Client: The site includes a serine, set between an aspartate and a leucine, of the kind carrier domains typically use to hold their phosphopantetheine arm. The target is a carrier domain-containing protein from Dactylosporangium, and the binder is a nanobody, numbered sequentially along its chain.

Target: MSNTSVAATVDERMSRIRQIVVDELELDLAPEELDGQASFVDEYEADSLALIQIVSRMDRELGVKLAPAEIERLVNLEAIRAAVEAQG

Starting nanobody: QVQLAESGGGLVQPGGSLRLSCSASGGFGDFHIVGWYRQAPGKQRELVASIIDFLVTTTNYADSVKGRFTISRDNVEKRVYLEMNNLKPEDTAVYYCNAGYVNDGYWGQGTQVTVSS

Consultant: That serine is the target's S48. Every structure and binding outcome here is a computer prediction, with nothing measured.

Client: What happens with F54L and T58D in the binder's CDR2?

Consultant: The starting design has no reliable pose, so neither old residue has contacts to describe. Computed binding goes up, making this the working design. L54 rests against target I52, I71 and E72, while D58 hydrogen-bonds to target S48, including its backbone. A greasy anchor beside a polar one plausibly helps, though their contributions can't be separated.

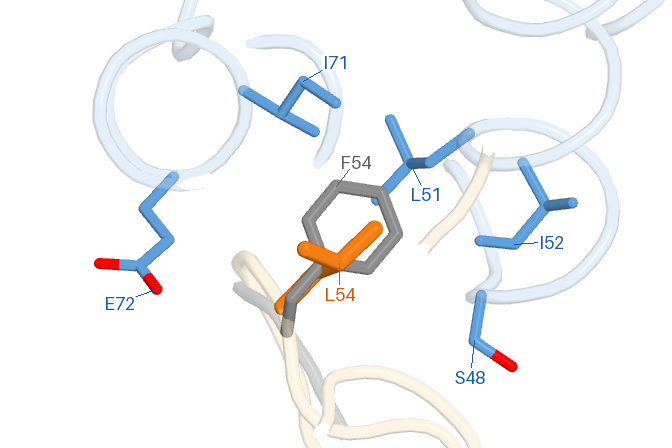
F54L beside target S48, L51, I52, I71 and E72, with the old side chain gray, the new one orange and target residues blue. Here and below, any dashes link polar atoms that lie close in one sampled model; some don't hold up in repeat predictions, and the text doesn't count them.

Client: And G105E in CDR3?

Consultant: G105 has no lasting contact with the target. The swap is predicted to be tolerated, without gain, and isn't kept. The glutamate finds no partner either, which probably explains its indifference.

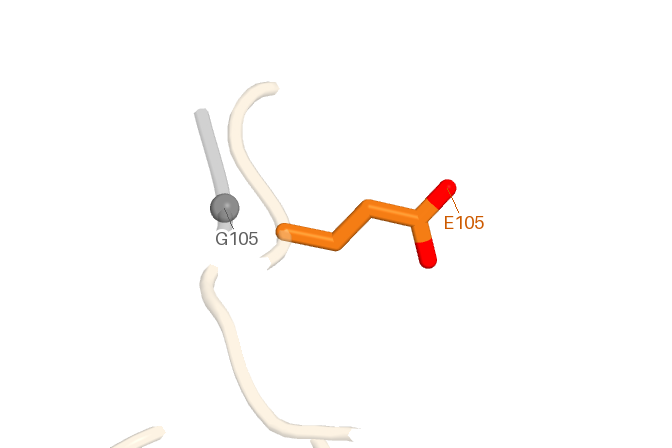
G105E, with no target residue near enough to draw.

Client: What about L55F in CDR2?

Consultant: L55 nestles among target V41, L51 and V75. The variant underperforms in silico. Phenylalanine keeps L51 and V75 and reaches E72 and L74, but leaves V41. Its flat ring may fit this hydrophobic patch less well.

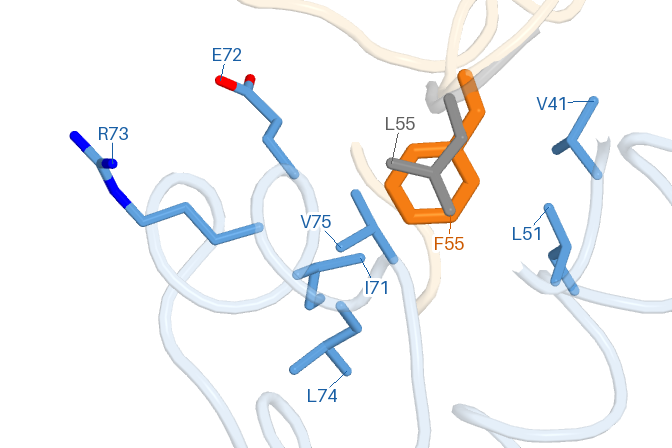
L55F among target V41, L51, I71, E72, L74 and V75.

Client: And L55M, against those same target residues?

Consultant: Computed binding goes down. Methionine touches target L51, L74 and V75, again missing V41. A flexible, unbranched chain may fill the space less snugly.

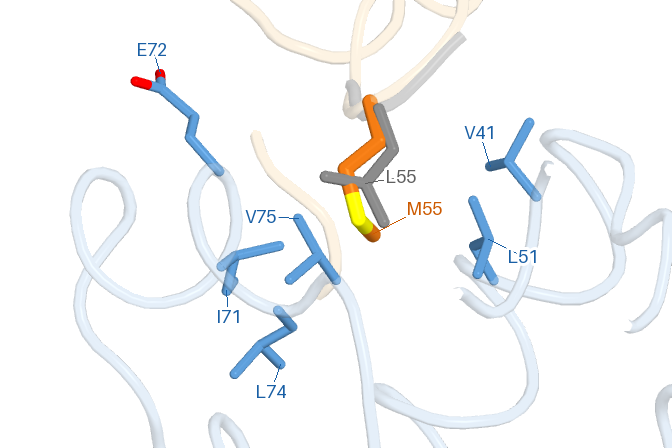
L55M near target V41, L51, L74 and V75.

Client: How do I52T and D58Y fare together in CDR2?

Consultant: The binder's I52 lies against target S48, L49 and I52, and D58 hydrogen-bonds to S48. The pair is predicted to be severely damaging, and no dependable pose remains. Reduced hydrophobic surface, the missing carboxylate or both could be responsible.

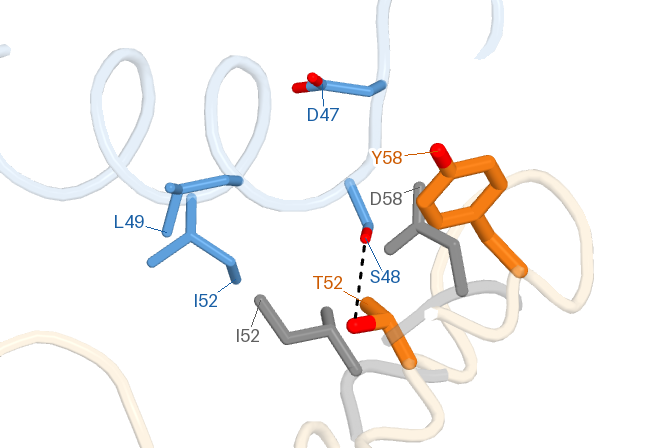
I52T and D58Y by target D47, S48, L49 and I52.

Client: What does L55I do?

Consultant: It replaces the leucine lying on target V41, L51 and V75 with its isomer. This is expected to reduce affinity, and the pose becomes uncertain. Isoleucine branches nearer the backbone, so shape seems to matter here beyond greasiness.

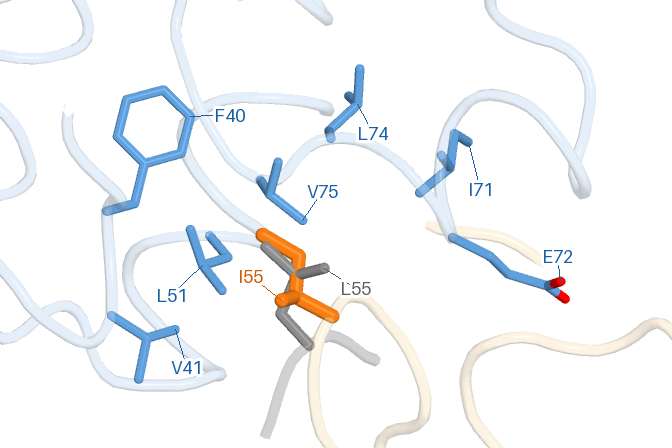
L55I near target F40, V41, L51 and V75.

Client: And I52M in the binder?

Consultant: The isoleucine covers target S48, L49 and I52. This swap is predicted to impair binding. Methionine retains only target I52, and CDR3 loses touches on target I71 and D59. Thinner coverage of the helix may be the cause.

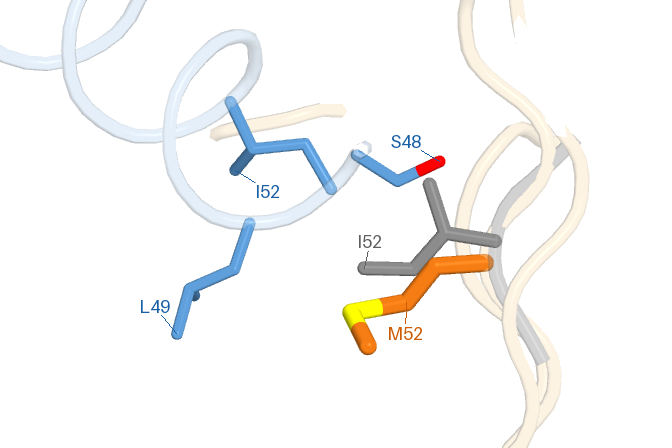
I52M facing target S48, L49 and I52.

Client: What about I52L at that same spot?

Consultant: Computed binding holds about level, so isoleucine stays. Leucine keeps target L49 and I52. Backbone hydrogen bonds to target S48 appear along CDR2 while D58 loses a bond to that serine, perhaps an even exchange.

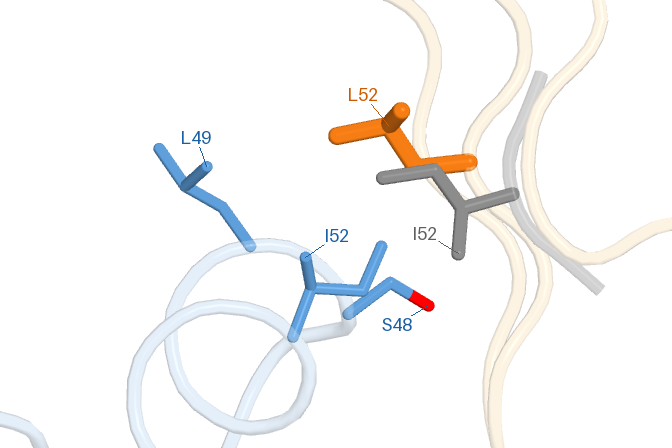
I52L facing target S48, L49 and I52.

Client: How about H32R in CDR1 with V56N in CDR2?

Consultant: H32 sits on target P68, I71 and E72, hydrogen-bonding to the glutamate, and V56 touches target V41 and S48. The variant underperforms badly in silico and has no trustworthy pose. Both swaps put strongly polar groups against partly nonpolar surface, so either might be at fault.

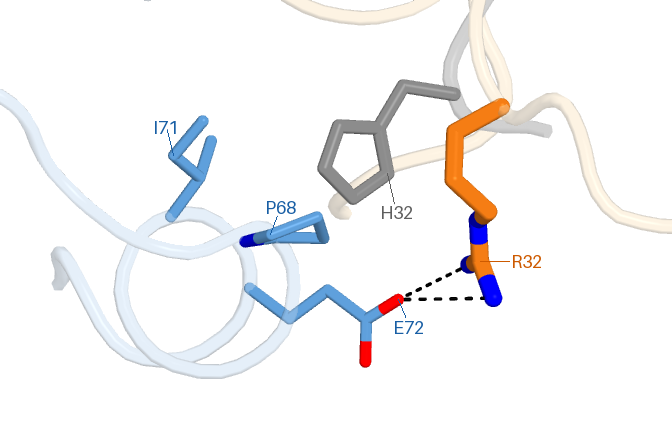
H32R near target P68, I71 and E72.

Client: And D30N with H32F, both in CDR1?

Consultant: D30 makes no steady contact, while H32 has that seat on target P68, I71 and E72. Computed binding goes up sharply, and the working design takes both swaps. F32 gives up the hydrogen bond but keeps those neighbors and adds target I52. Elsewhere, binder N103 gains a hydrogen bond to target S56. The ring's hydrophobic fit is a plausible reason, since N30 holds no firm contact, but removing a negative charge could also help.

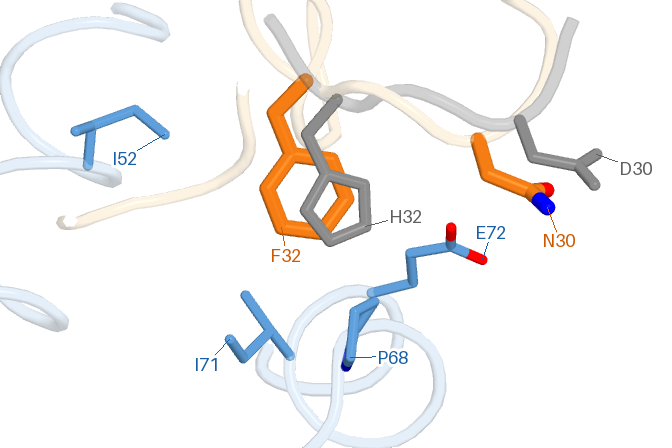
H32F and D30N, with target I52, P68, I71 and E72.

Client: What comes of L54Y with D58G?

Consultant: L54 now contacts target L51, I52 and I71, and D58 still hydrogen-bonds to S48. The combination is expected to reduce affinity greatly, with no convincing pose. Tyrosine may crowd the leucine's niche, while glycine has no side chain to offer the serine.

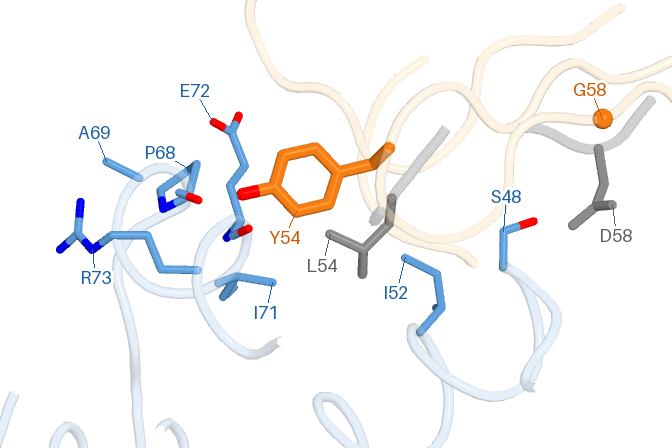
L54Y and D58G, overlaid on the earlier pose, near target S48, I52, I71 and E72.

Client: And L54N with Y101W in CDR3?

Consultant: L54 has those same hydrophobic partners, and Y101 leans on target P68. Computed binding goes down steeply, and the binder can't be placed with confidence. An amide would be poorly satisfied among nonpolar side chains, though the larger tryptophan may share the blame.

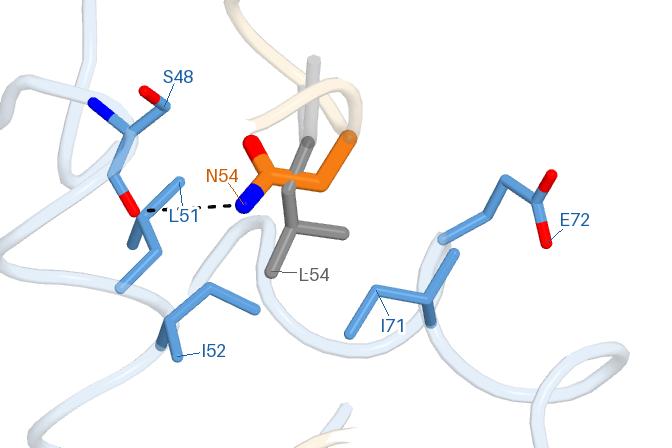
L54N near target S48, L51, I52, I71 and E72.

Client: What about I52Y in the binder?

Consultant: The isoleucine currently touches target S48 and L49, with a backbone hydrogen bond to S48. Tyrosine is predicted to improve binding and joins the working design. It keeps those contacts and reaches target I52. The backbones of binder D53 and L54 also bond to S48, although D58 loses one link to it. The ring probably covers the helix better and settles the loop around the serine.

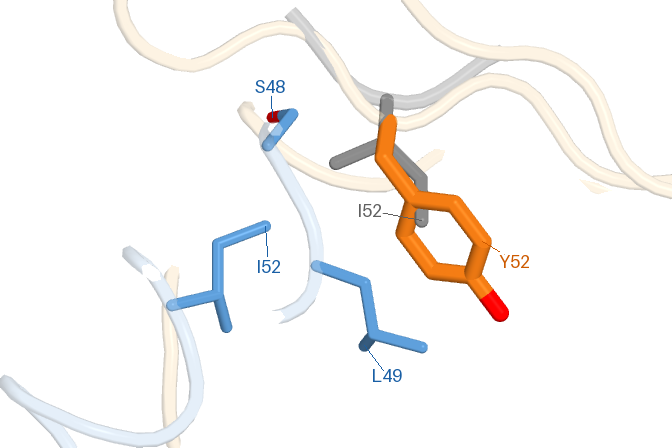
I52Y against target S48, L49 and I52.

Client: How do Y101V and N103I do in CDR3?

Consultant: Y101 rests on target P68, and N103 hydrogen-bonds to target S56 and D59. Together the swaps are predicted to be highly damaging. V101 still touches P68, and I103 touches S56 without either hydrogen bond. Losing those bonds with little in return may hurt, as may shrinking the tyrosine.

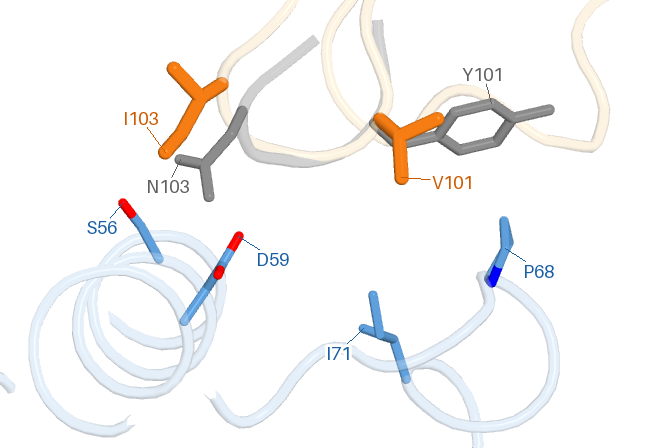
N103I and Y101V near target S56, D59, P68 and I71.

Client: And N30G with Y52I?

Consultant: N30 only grazes target E72, while Y52 spans target S48, L49 and I52. This variant underperforms in silico. G30 has no stable contact. Isoleucine keeps the tyrosine's partners and D58 regains its bond, but the D53 and L54 backbone bonds to target S48 vanish. That agrees with tyrosine supporting the loop, though glycine may contribute.

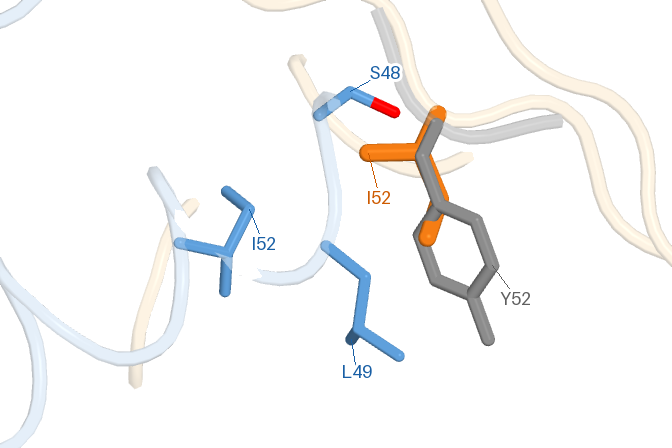
Y52I beside target S48, L49 and I52.

Client: What about I33V in CDR1 with N103R?

Consultant: I33 contacts target I52, and N103 bonds to target S56 and D59. The pair is predicted to impair binding heavily. V33 still reaches target I52, though F32 no longer does. R103 loses the hydrogen bonds and lands near target R60, so repulsion between positive charges is a likely factor, without clearing the valine.

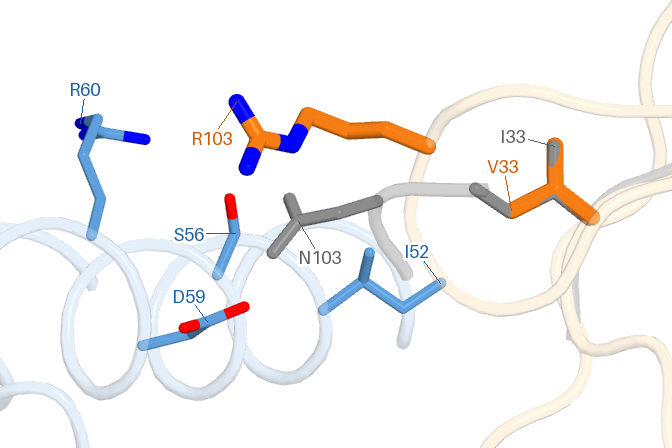
N103R and I33V near target I52, S56, D59 and R60.

Client: And Y52W with Y101F?

Consultant: Y52 lies across target S48, L49 and I52, and Y101 on P68. Computed binding goes down a long way, leaving no credible pose. Tryptophan may be too bulky, or the hydroxyl at 101 may matter in a way the contacts don't show.

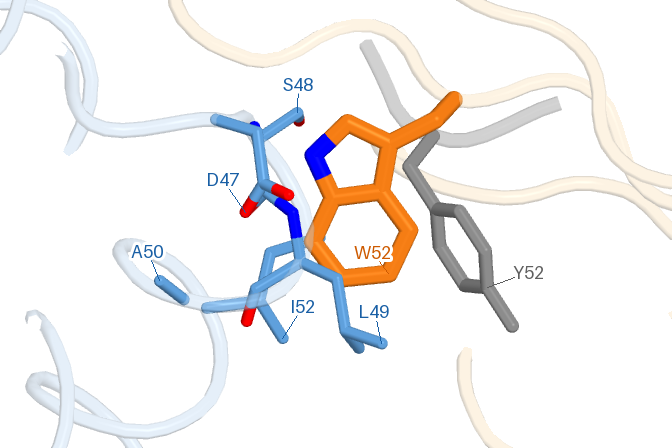
Y52W, overlaid on the earlier pose, by target D47, S48, L49, A50 and I52.

Client: What does N103Y do?

Consultant: It removes the asparagine bonded to target S56 and D59. The swap is predicted to be tolerated, with no clear advantage, so N103 stays. Tyrosine lies against target V55, D59, K65 and I71 and hydrogen-bonds to the L66 backbone. The asparagine's bonds thus seem replaceable when other contacts compensate.

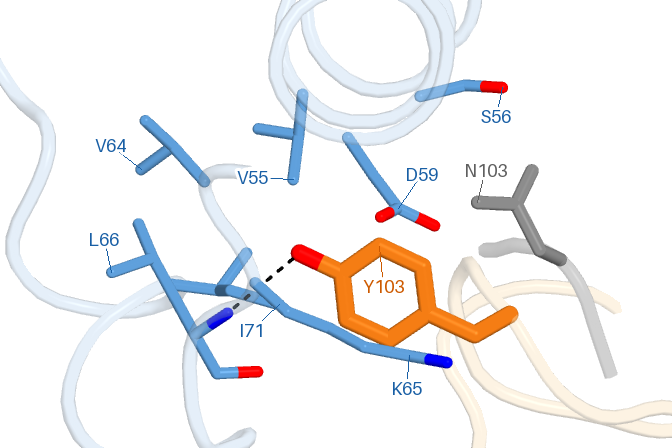
N103Y among target V55, S56, D59, K65, L66 and I71.

Client: And V102F in CDR3?

Consultant: V102 tucks against target V55 and S56. Phenylalanine is expected to reduce affinity drastically, and no reliable pose emerges. There is probably too little room against the helix for a ring.

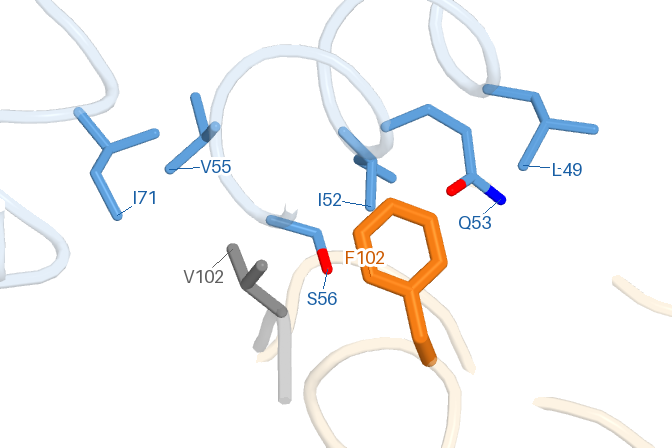
V102F, overlaid on the earlier pose, near target I52, Q53, V55 and S56.

Client: Which design comes out best overall?

Consultant: The working design carrying D30N, H32F, I52Y, F54L and T58D. It far outperforms the start in silico, and its modelled interface is confident.

Final nanobody: QVQLAESGGGLVQPGGSLRLSCSASGGFGNFFIVGWYRQAPGKQRELVASIYDLLVTDTNYADSVKGRFTISRDNVEKRVYLEMNNLKPEDTAVYYCNAGYVNDGYWGQGTQVTVSS

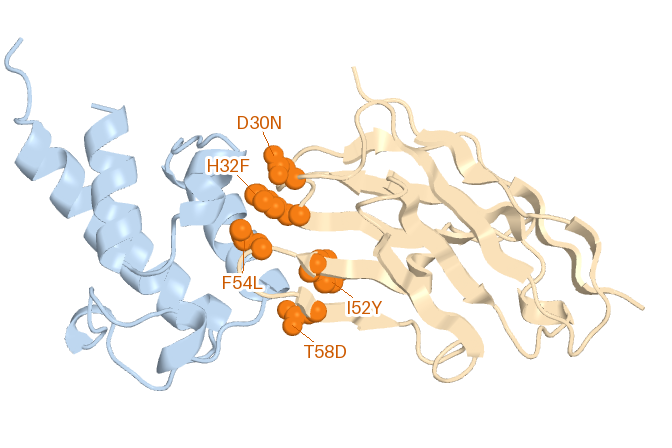
The whole final complex, with the target pale blue, the binder pale orange and side chains that differ from the start as orange spheres.

Client: So what does this target want from a binder?

Consultant: The predictions favor a CDR2 that wraps target S48, with hydrogen bonds from the backbone at binder positions 52, 53, 54 and 56 and from D58, despite that aspartate's closeness to target D47. Around this polar center they favor fitted hydrophobic side chains. Tyrosine at binder 52 covers target L49 and I52, leucine at 54 meets L51, I52 and I71, and leucine at 55 meets V41, L51 and V75. Binder F32 covers target P68 and I71, with I33 and Y101 alongside. In CDR3 they favor a small residue like valine at 102, and asparagine or tyrosine at 103.

They disfavor a ring at binder 102, methionine at 52, and phenylalanine, methionine or isoleucine at 55. On weaker evidence from paired swaps, they also argue against polar or bulky replacements at 54, giving up D58 or Y101, and placing a positive charge near target R60.